The target is a phytanoyl-CoA dioxygenase family protein from Paenibacillaceae: MLSDEVLDLIEPIIGPNIGLWSSHFICKDPYVGRATPWHEDSAYWNGRLSSFDKIVTVWLAIDRSNRENGCMRVIPGTHRGGFSEYEDIDTERNVFPTQIKGELDENKAVYFELEPGECSLHDSRIIHGAAPNTSPYRRCGYTMRYFSTEARVIPERNPGFKIWLARGKDIAGSPFVNA

The starting binder is a nanobody (VHH): QVQLVESGGGLVQAGGSLRLSCAASGNTSITNVMGWYRQTPGSQRELVATILAYVGSFAGNTNYVDSVKGRFTISGDNAKNTVYLQMSSLKPEDTAVYYCNLIAINARRLSLTHYWGQGTQVTVSS

Predicted starting complex, target first:
């Protein structure tokens, strides 16, 4: 997953000095996979890095990901609005206890439908979510978060997280495990 | 499929300004990187500025080569599917052919597809 092909895609977005902040599998089980409410990743990361303007997430499909099994969807143009307000929601039906407060124009949503082995990219501020998986088909993917090393990962706010220098130099002095 | 039409190049005195435009057409992938590269004779193309784009909108995520930071600004017009490079405080070393670029990201097998414009000459005289 640290192949030159992925890093070549990332470099034009965040520059030549690239760290990998987190990676993990995300799966929505058949029939019972809960919705991912509308959210901005930056709301989750506030205070954990010195900046989140140059963070990009790569989502690699392990299973086919489509509307039937709860693929990711984004609302374009929402990233310009700064930080959204959030409200509490039912965790029985949602994977997060909060969602963006207010009305979103879901008719503008664009769905990231992927075949196995394909990927999508999204920035830290784009509003995105996913419907529940009510289908008989699992939706599993591998998420990888890349950041410009101009942003410093704050160690005390990220206990147990390992970061990897993927390309270039450590600009801000973060605790890369392979540096 | 994807076509990129550039405009706005030309001759300008040092310290002057130019605005390059690149209109994109055709079916684009959901997530794209658009931007500008430049090339002088005998050199490889150099990234100048990029902007992250989604279908129907441009993100605020931009990247610049160090030599143009503070002088060049990349932006987009969602309605026209057009990216701009505002070039200010131009220097003779900015003289180059400027190419619009689009990188389509819905690539299978994690491959990139680069689309290029024909290039527009920018010449900065002293």

The site combines a helical patch (target L9, P12 and I13), a strand carrying target L121 and H122, and loops bearing target P76, H79, F112 and I126. The nanobody meets it with its three binding loops, CDR1 to CDR3, and some framework residues. Numbering is sequential along each chain and follows no antibody scheme. All structures here are modeled, and every verdict on binding is a prediction drawn from them, not a measurement.

## Mutant 1: V33D

Binder V33, in CDR1, rests against target I13. What happens with aspartate in its place?

Prediction: Computed affinity falls sharply, and no reliable pose emerges. The likely reason is the cost of burying a charge against a hydrophobic side chain. The starting design stays.

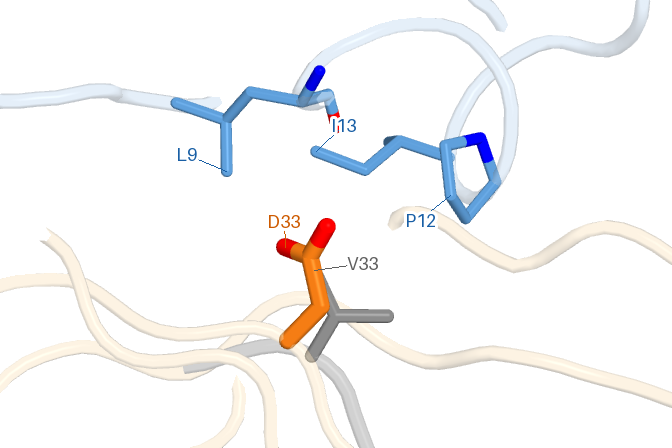
V33D beside target L9, P12 and I13, with the old side chain gray, the new one orange and target residues blue. Each close-up shows one of several predicted models, with close polar atoms joined by dashes; the description keeps to bonds found in a majority of the models.

## Mutant 2: R108Y

In CDR3, binder R108 only grazes target E118. How does tyrosine compare?

Prediction: R108Y is predicted to improve binding, giving the best design so far. Y108 brushes target E115 through E118, and binder N61 gains a hydrogen bond to target D123. Tyrosine's light contacts explain little, so the benefit may be indirect.

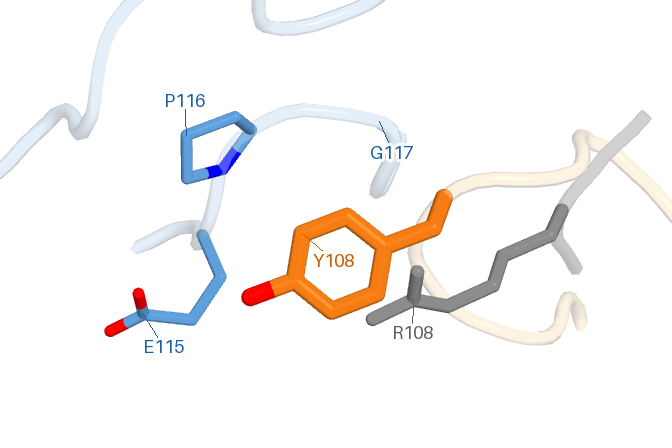
R108Y near target E115, P116 and G117.

## Mutant 3: Y108K

Binder Y108 lies loosely along that stretch, which has a glutamate at each end. What does lysine do here?

Prediction: The calculation disfavors it, so Y108 stays. K108 skims only target G117, suggesting that its charge finds no acidic partner in this pose.

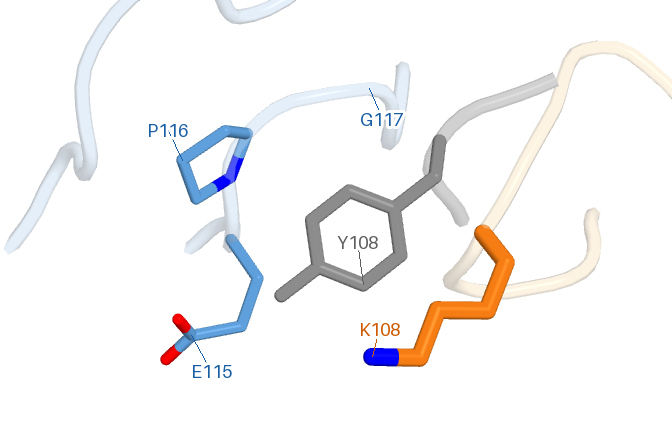
Y108K near target E115, P116 and G117.

## Mutant 4: A59L

Binder A59, in CDR2, touches target P76, and its backbone hydrogen-bonds to target H79. What follows if it grows to leucine?

Prediction: Modeled affinity drops steeply, and A59 is kept. L59 touches target P76 and F112 but loses the H79 bond. Binder I30 and T31 leave target F112, and T31 moves its hydrogen bond from target L121 to C119. Leucine probably displaces CDR1.

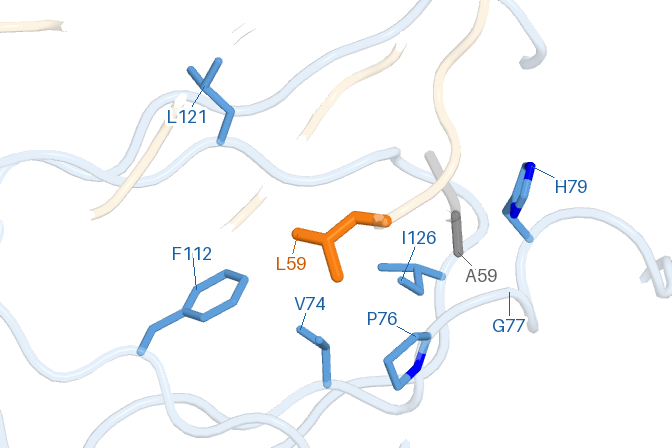
A59L among target P76, H79, F112 and L121.

## Mutant 5: T31F + Y54T + I103V + A107H

Binder T31 and Y54 both touch target F112 and hydrogen-bond to the target backbone, at L121 and D123 respectively. Binder I103 meets target P12, and binder A107 meets target E118. How does changing all four play out?

Prediction: The set is expected to impair binding severely and is dropped. With no dependable pose, the cause is uncertain, though phenylalanine may crowd the strand while threonine leaves the tyrosine's space unfilled.

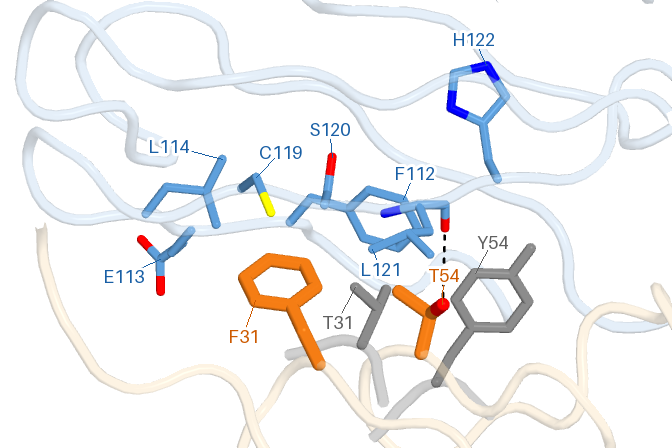
Y54T and T31F with target F112, S120, L121 and H122.

## Mutant 6: F58P

Binder F58 makes only glancing contact with target R80. What is the effect of proline?

Prediction: F58P is strongly disfavored by the calculation and is discarded. The P58 backbone bonds to target H79, but binder A59 loses target P76, and binder T31 loses target F112 and S120. Proline restricts the backbone and may reshape CDR2, even from a position with little contact.

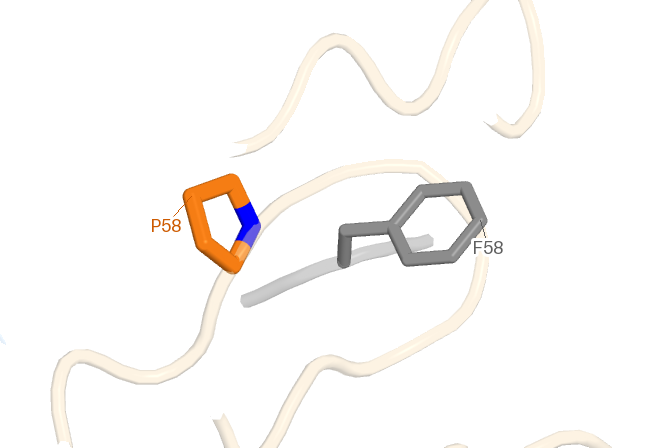
F58P, with no target residue close enough to draw.

## Mutant 7: T31Q + L52F + Y54F + Y108R

Binder T31 and L52 lie against target L121, binder Y54 bonds to the backbone of target D123, and binder Y108 grazes target E118. What comes of replacing them together?

Prediction: Computed affinity is about unchanged, so the set is not adopted. The pose shifts, and F54 nestles among target H79, F112, L121, H122 and I126. R108 forms a salt bridge with target E118 and a backbone bond with target C119. Binder L47 and T50 lose target P12, perhaps offsetting these gains.

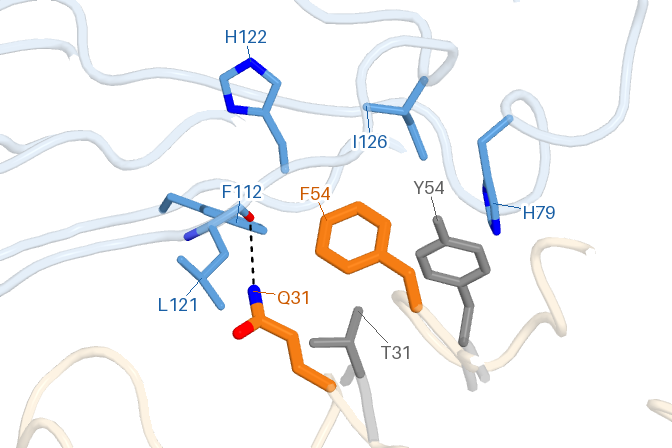
Y54F and T31Q with target H79, F112, L121, H122 and I126.

## Mutant 8: T31V + L52Y + Y108K + L112E

Binder T31, L52 and Y108 start from those same contacts, and binder L112 leans on target D8 and L9. Where does this combination land?

Prediction: The calculation rates it about level with the best design so far, which stays. In a shifted pose, Y52 hydrogen-bonds to target D123, and K108 now bonds to the target backbone at E113 and C119. E112 keeps only faint contact with the helix, possibly repelled by target D8. Gains and losses appear to cancel.

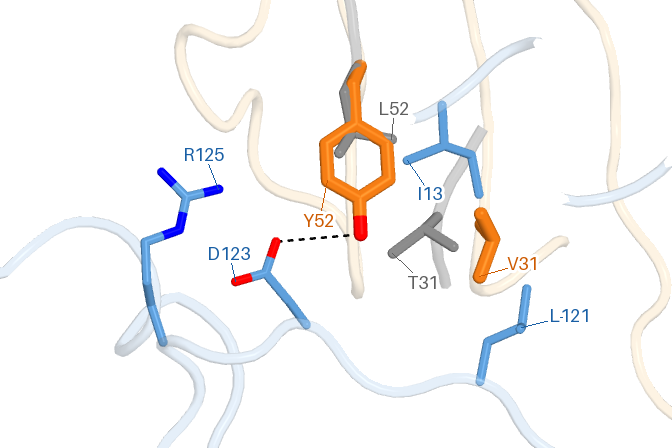
L52Y and T31V with target I13, L121 and D123.

## Mutant 9: Y54F + S57A + Y108R

Binder Y54 touches target F112, H122 and I126, binder S57 touches target P76, and binder Y108 remains loosely engaged. What if the first two lose their hydroxyls and arginine returns?

Prediction: Modeled affinity rises, and this becomes the best design so far. The pose shifts, with F54 also reaching target H79 and L121 and the A57 backbone bonding to H79. R108 bonds to the target backbone at E113 and C119. Binder V55 gains target V74 and P76, while binder T31 loses its bond to the strand.

CDR2 seems to fit more snugly. Mutant 7 shares Y54F + Y108R without a predicted gain, so the difference may lie in A57 or in retaining T31 and L52.

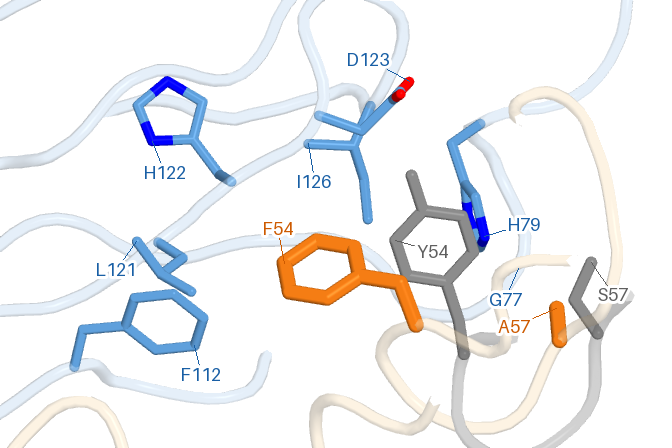
Y54F and S57A with target G77, H79, F112, H122 and I126.

## Mutant 10: F54L + A57L + I103F + L112M

Binder F54 occupies the patch around target H122 and I126, and binder A57 adjoins target G77. Binder I103 and L112 cover target P12 and L9 respectively. How do other hydrophobic shapes fare?

Prediction: They are predicted to impair binding greatly, yield no trustworthy pose and are set aside. Extra bulk at binder position 57 or 103 could cause crowding, but no mutation is isolated.

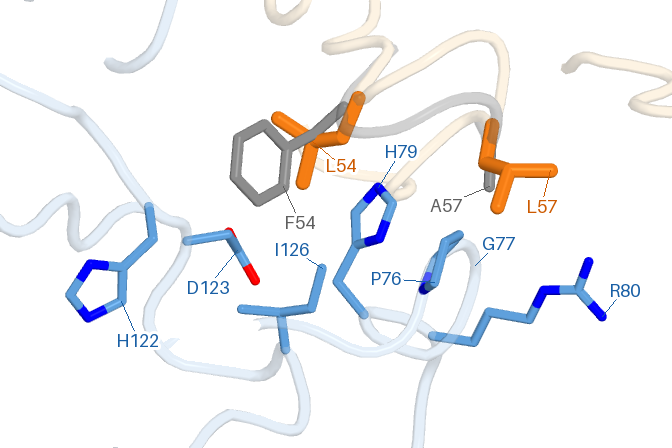
F54L and A57L with target G77, H79, H122 and I126.

## Mutant 11: V33Y + F54L + A59Y

Binder V33 sits on target P12 and I13, binder F54 on the patch around target H122, and binder A59 on target H79 and R80. What do two tyrosines and a leucine bring?

Prediction: The calculation heavily disfavors the mutant and finds no convincing pose, so nothing is kept. The tyrosines may be too large, which would fit the result for A59L.

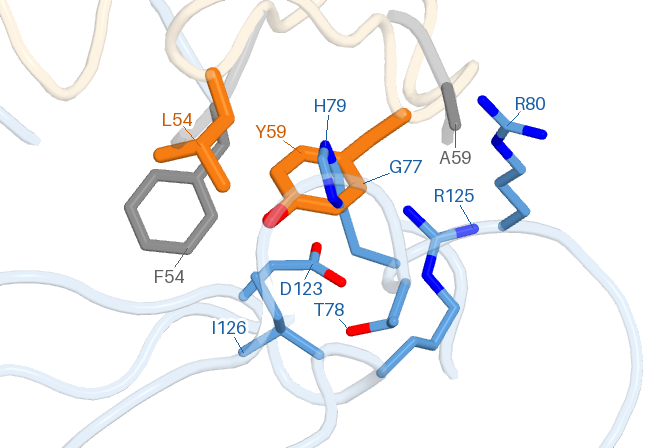
F54L and A59Y with target H79, R80, D123 and I126.

## Mutant 12: A53S

Binder A53 has no consistent contact with the target. Does adding a hydroxyl matter?

Prediction: Expected affinity stays about the same, and the mutation is not adopted here. S53 also finds no stable partner on the target, which probably explains the indifference.

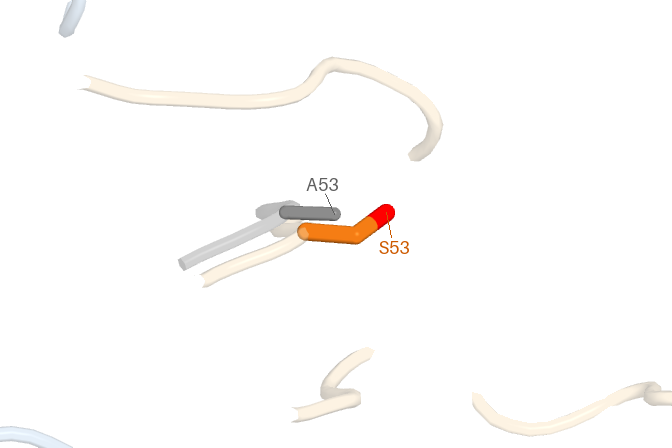
A53S, with no target residue near enough to show.

## Mutant 13: T31I + L52S + F54M + A57V

Binder T31 now only skims target I13 and L121, while binder L52 rests on I13. Binder F54 and A57 both engage target H79. What results from exchanging these four?

Prediction: The calculation shows no clear preference, so mutant 9 remains the best design so far. M54 moves to target I13 and V56, and S52 hardly reaches I13. Contacts from I31 to target L121 and from V57 to target H79 and R80 may compensate.

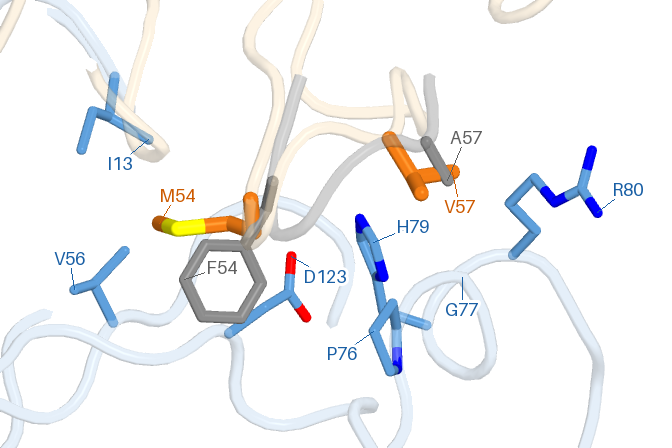
F54M and A57V with target I13, V56, G77, H79 and R80.

## Mutant 14: I30G + L52F + V55A + A107I

Binder I30 touches target F112, and binder L52 touches target I13. Binder V55 covers target V74, P76 and V110, while binder A107 lines target C119 to L121. What if two side chains shrink and two grow?

Prediction: Computed affinity falls, and the set is left behind. I107 adds target L9 and F52 keeps I13, but G30 loses steady contact and A55 retains only P76. The lost hydrophobic packing plausibly outweighs the additions.

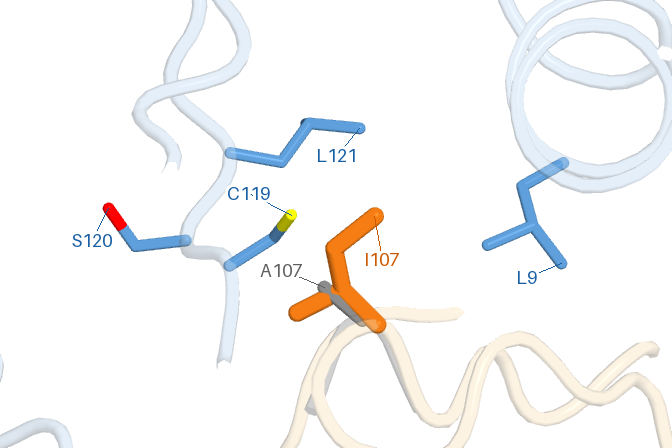
A107I with target L9, C119, S120 and L121.

## Mutant 15: T31S + L52F + A53S + F54L

Binder T31 and A53 make little or no contact, binder L52 meets target I13, and binder F54 spans the patch from target F112 to I126. What happens when leucine and phenylalanine trade places alongside two new serines?

Prediction: This mutant is favored by the calculation and is carried forward. F52 touches target I13 and D123. L54 keeps target H122 and I126, and its backbone bonds to target H79. Binder V55 gains target F112, binder N61 bonds to the backbone of target D53, and the serines add almost no contact.

F54L also appears in two strongly disfavored mutants, so its company seems to matter. Here F52 may complement the smaller L54.

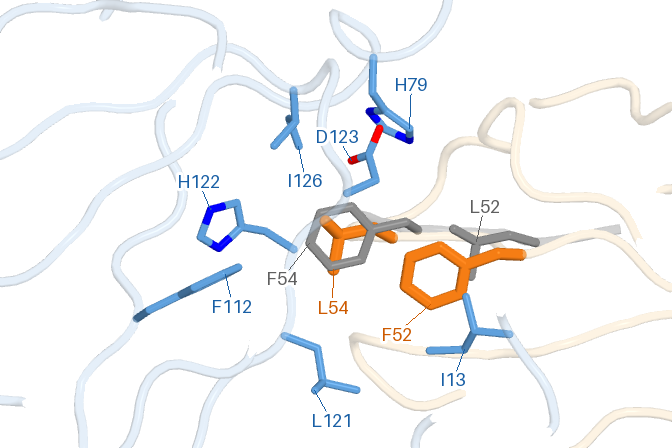
F54L and L52F with target I13, H79, H122, D123 and I126.

## What this target wants

Mutant 15 is the best design overall, with predicted binding far better than the start. Its net mutations are T31S + L52F + A53S + Y54L + S57A.

Its sequence is: QVQLVESGGGLVQAGGSLRLSCAASGNTSISNVMGWYRQTPGSQRELVATIFSLVGAFAGNTNYVDSVKGRFTISGDNAKNTVYLQMSSLKPEDTAVYYCNLIAINARRLSLTHYWGQGTQVTVSS

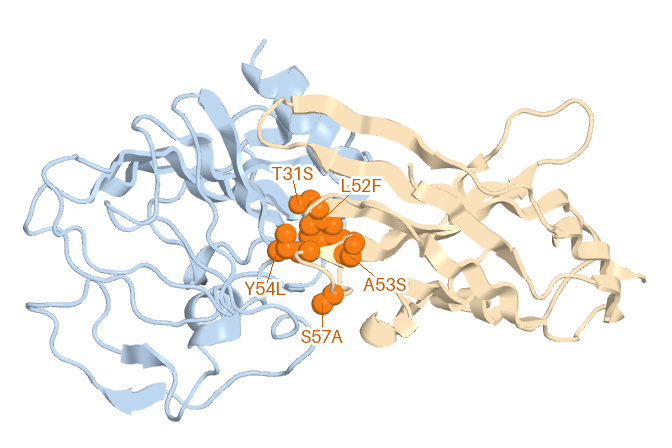
The final complex, with the target pale blue, the binder pale orange and side chains that differ from the start as orange spheres.

The predictions favor medium-sized aliphatic side chains over target L9, P12 and I13, supplied by binder V33, I103, I105 and L112, with binder F52 also on I13. Toward the target's loops they favor hydrophobic cover: binder L54 on target H122 and I126, binder V55 on target V74, P76, V110 and F112, and binder I30 on F112. Small binder residues at 57 and 59 suit the approach to target H79, which bonds to the CDR2 backbone.

Polar contacts complete the modeled interface. Binder R108 pairs with target E118, although only after the pose shifts. In the binder's framework, K69 pairs with target E150, and N61, T62 and N63 supply hydrogen bonds.

The clearest things to avoid in the binder, each disfavored as a single mutation, are aspartate at 33, proline at 58 and the bulk of leucine at 59. Combined mutations argue less firmly against large aromatics at 33 or 103 and against trimming I30 and V55. Position 53 accepts alanine or serine, while the predictions favor choosing 52, 54, 57 and 108 together, because their contacts change with the pose.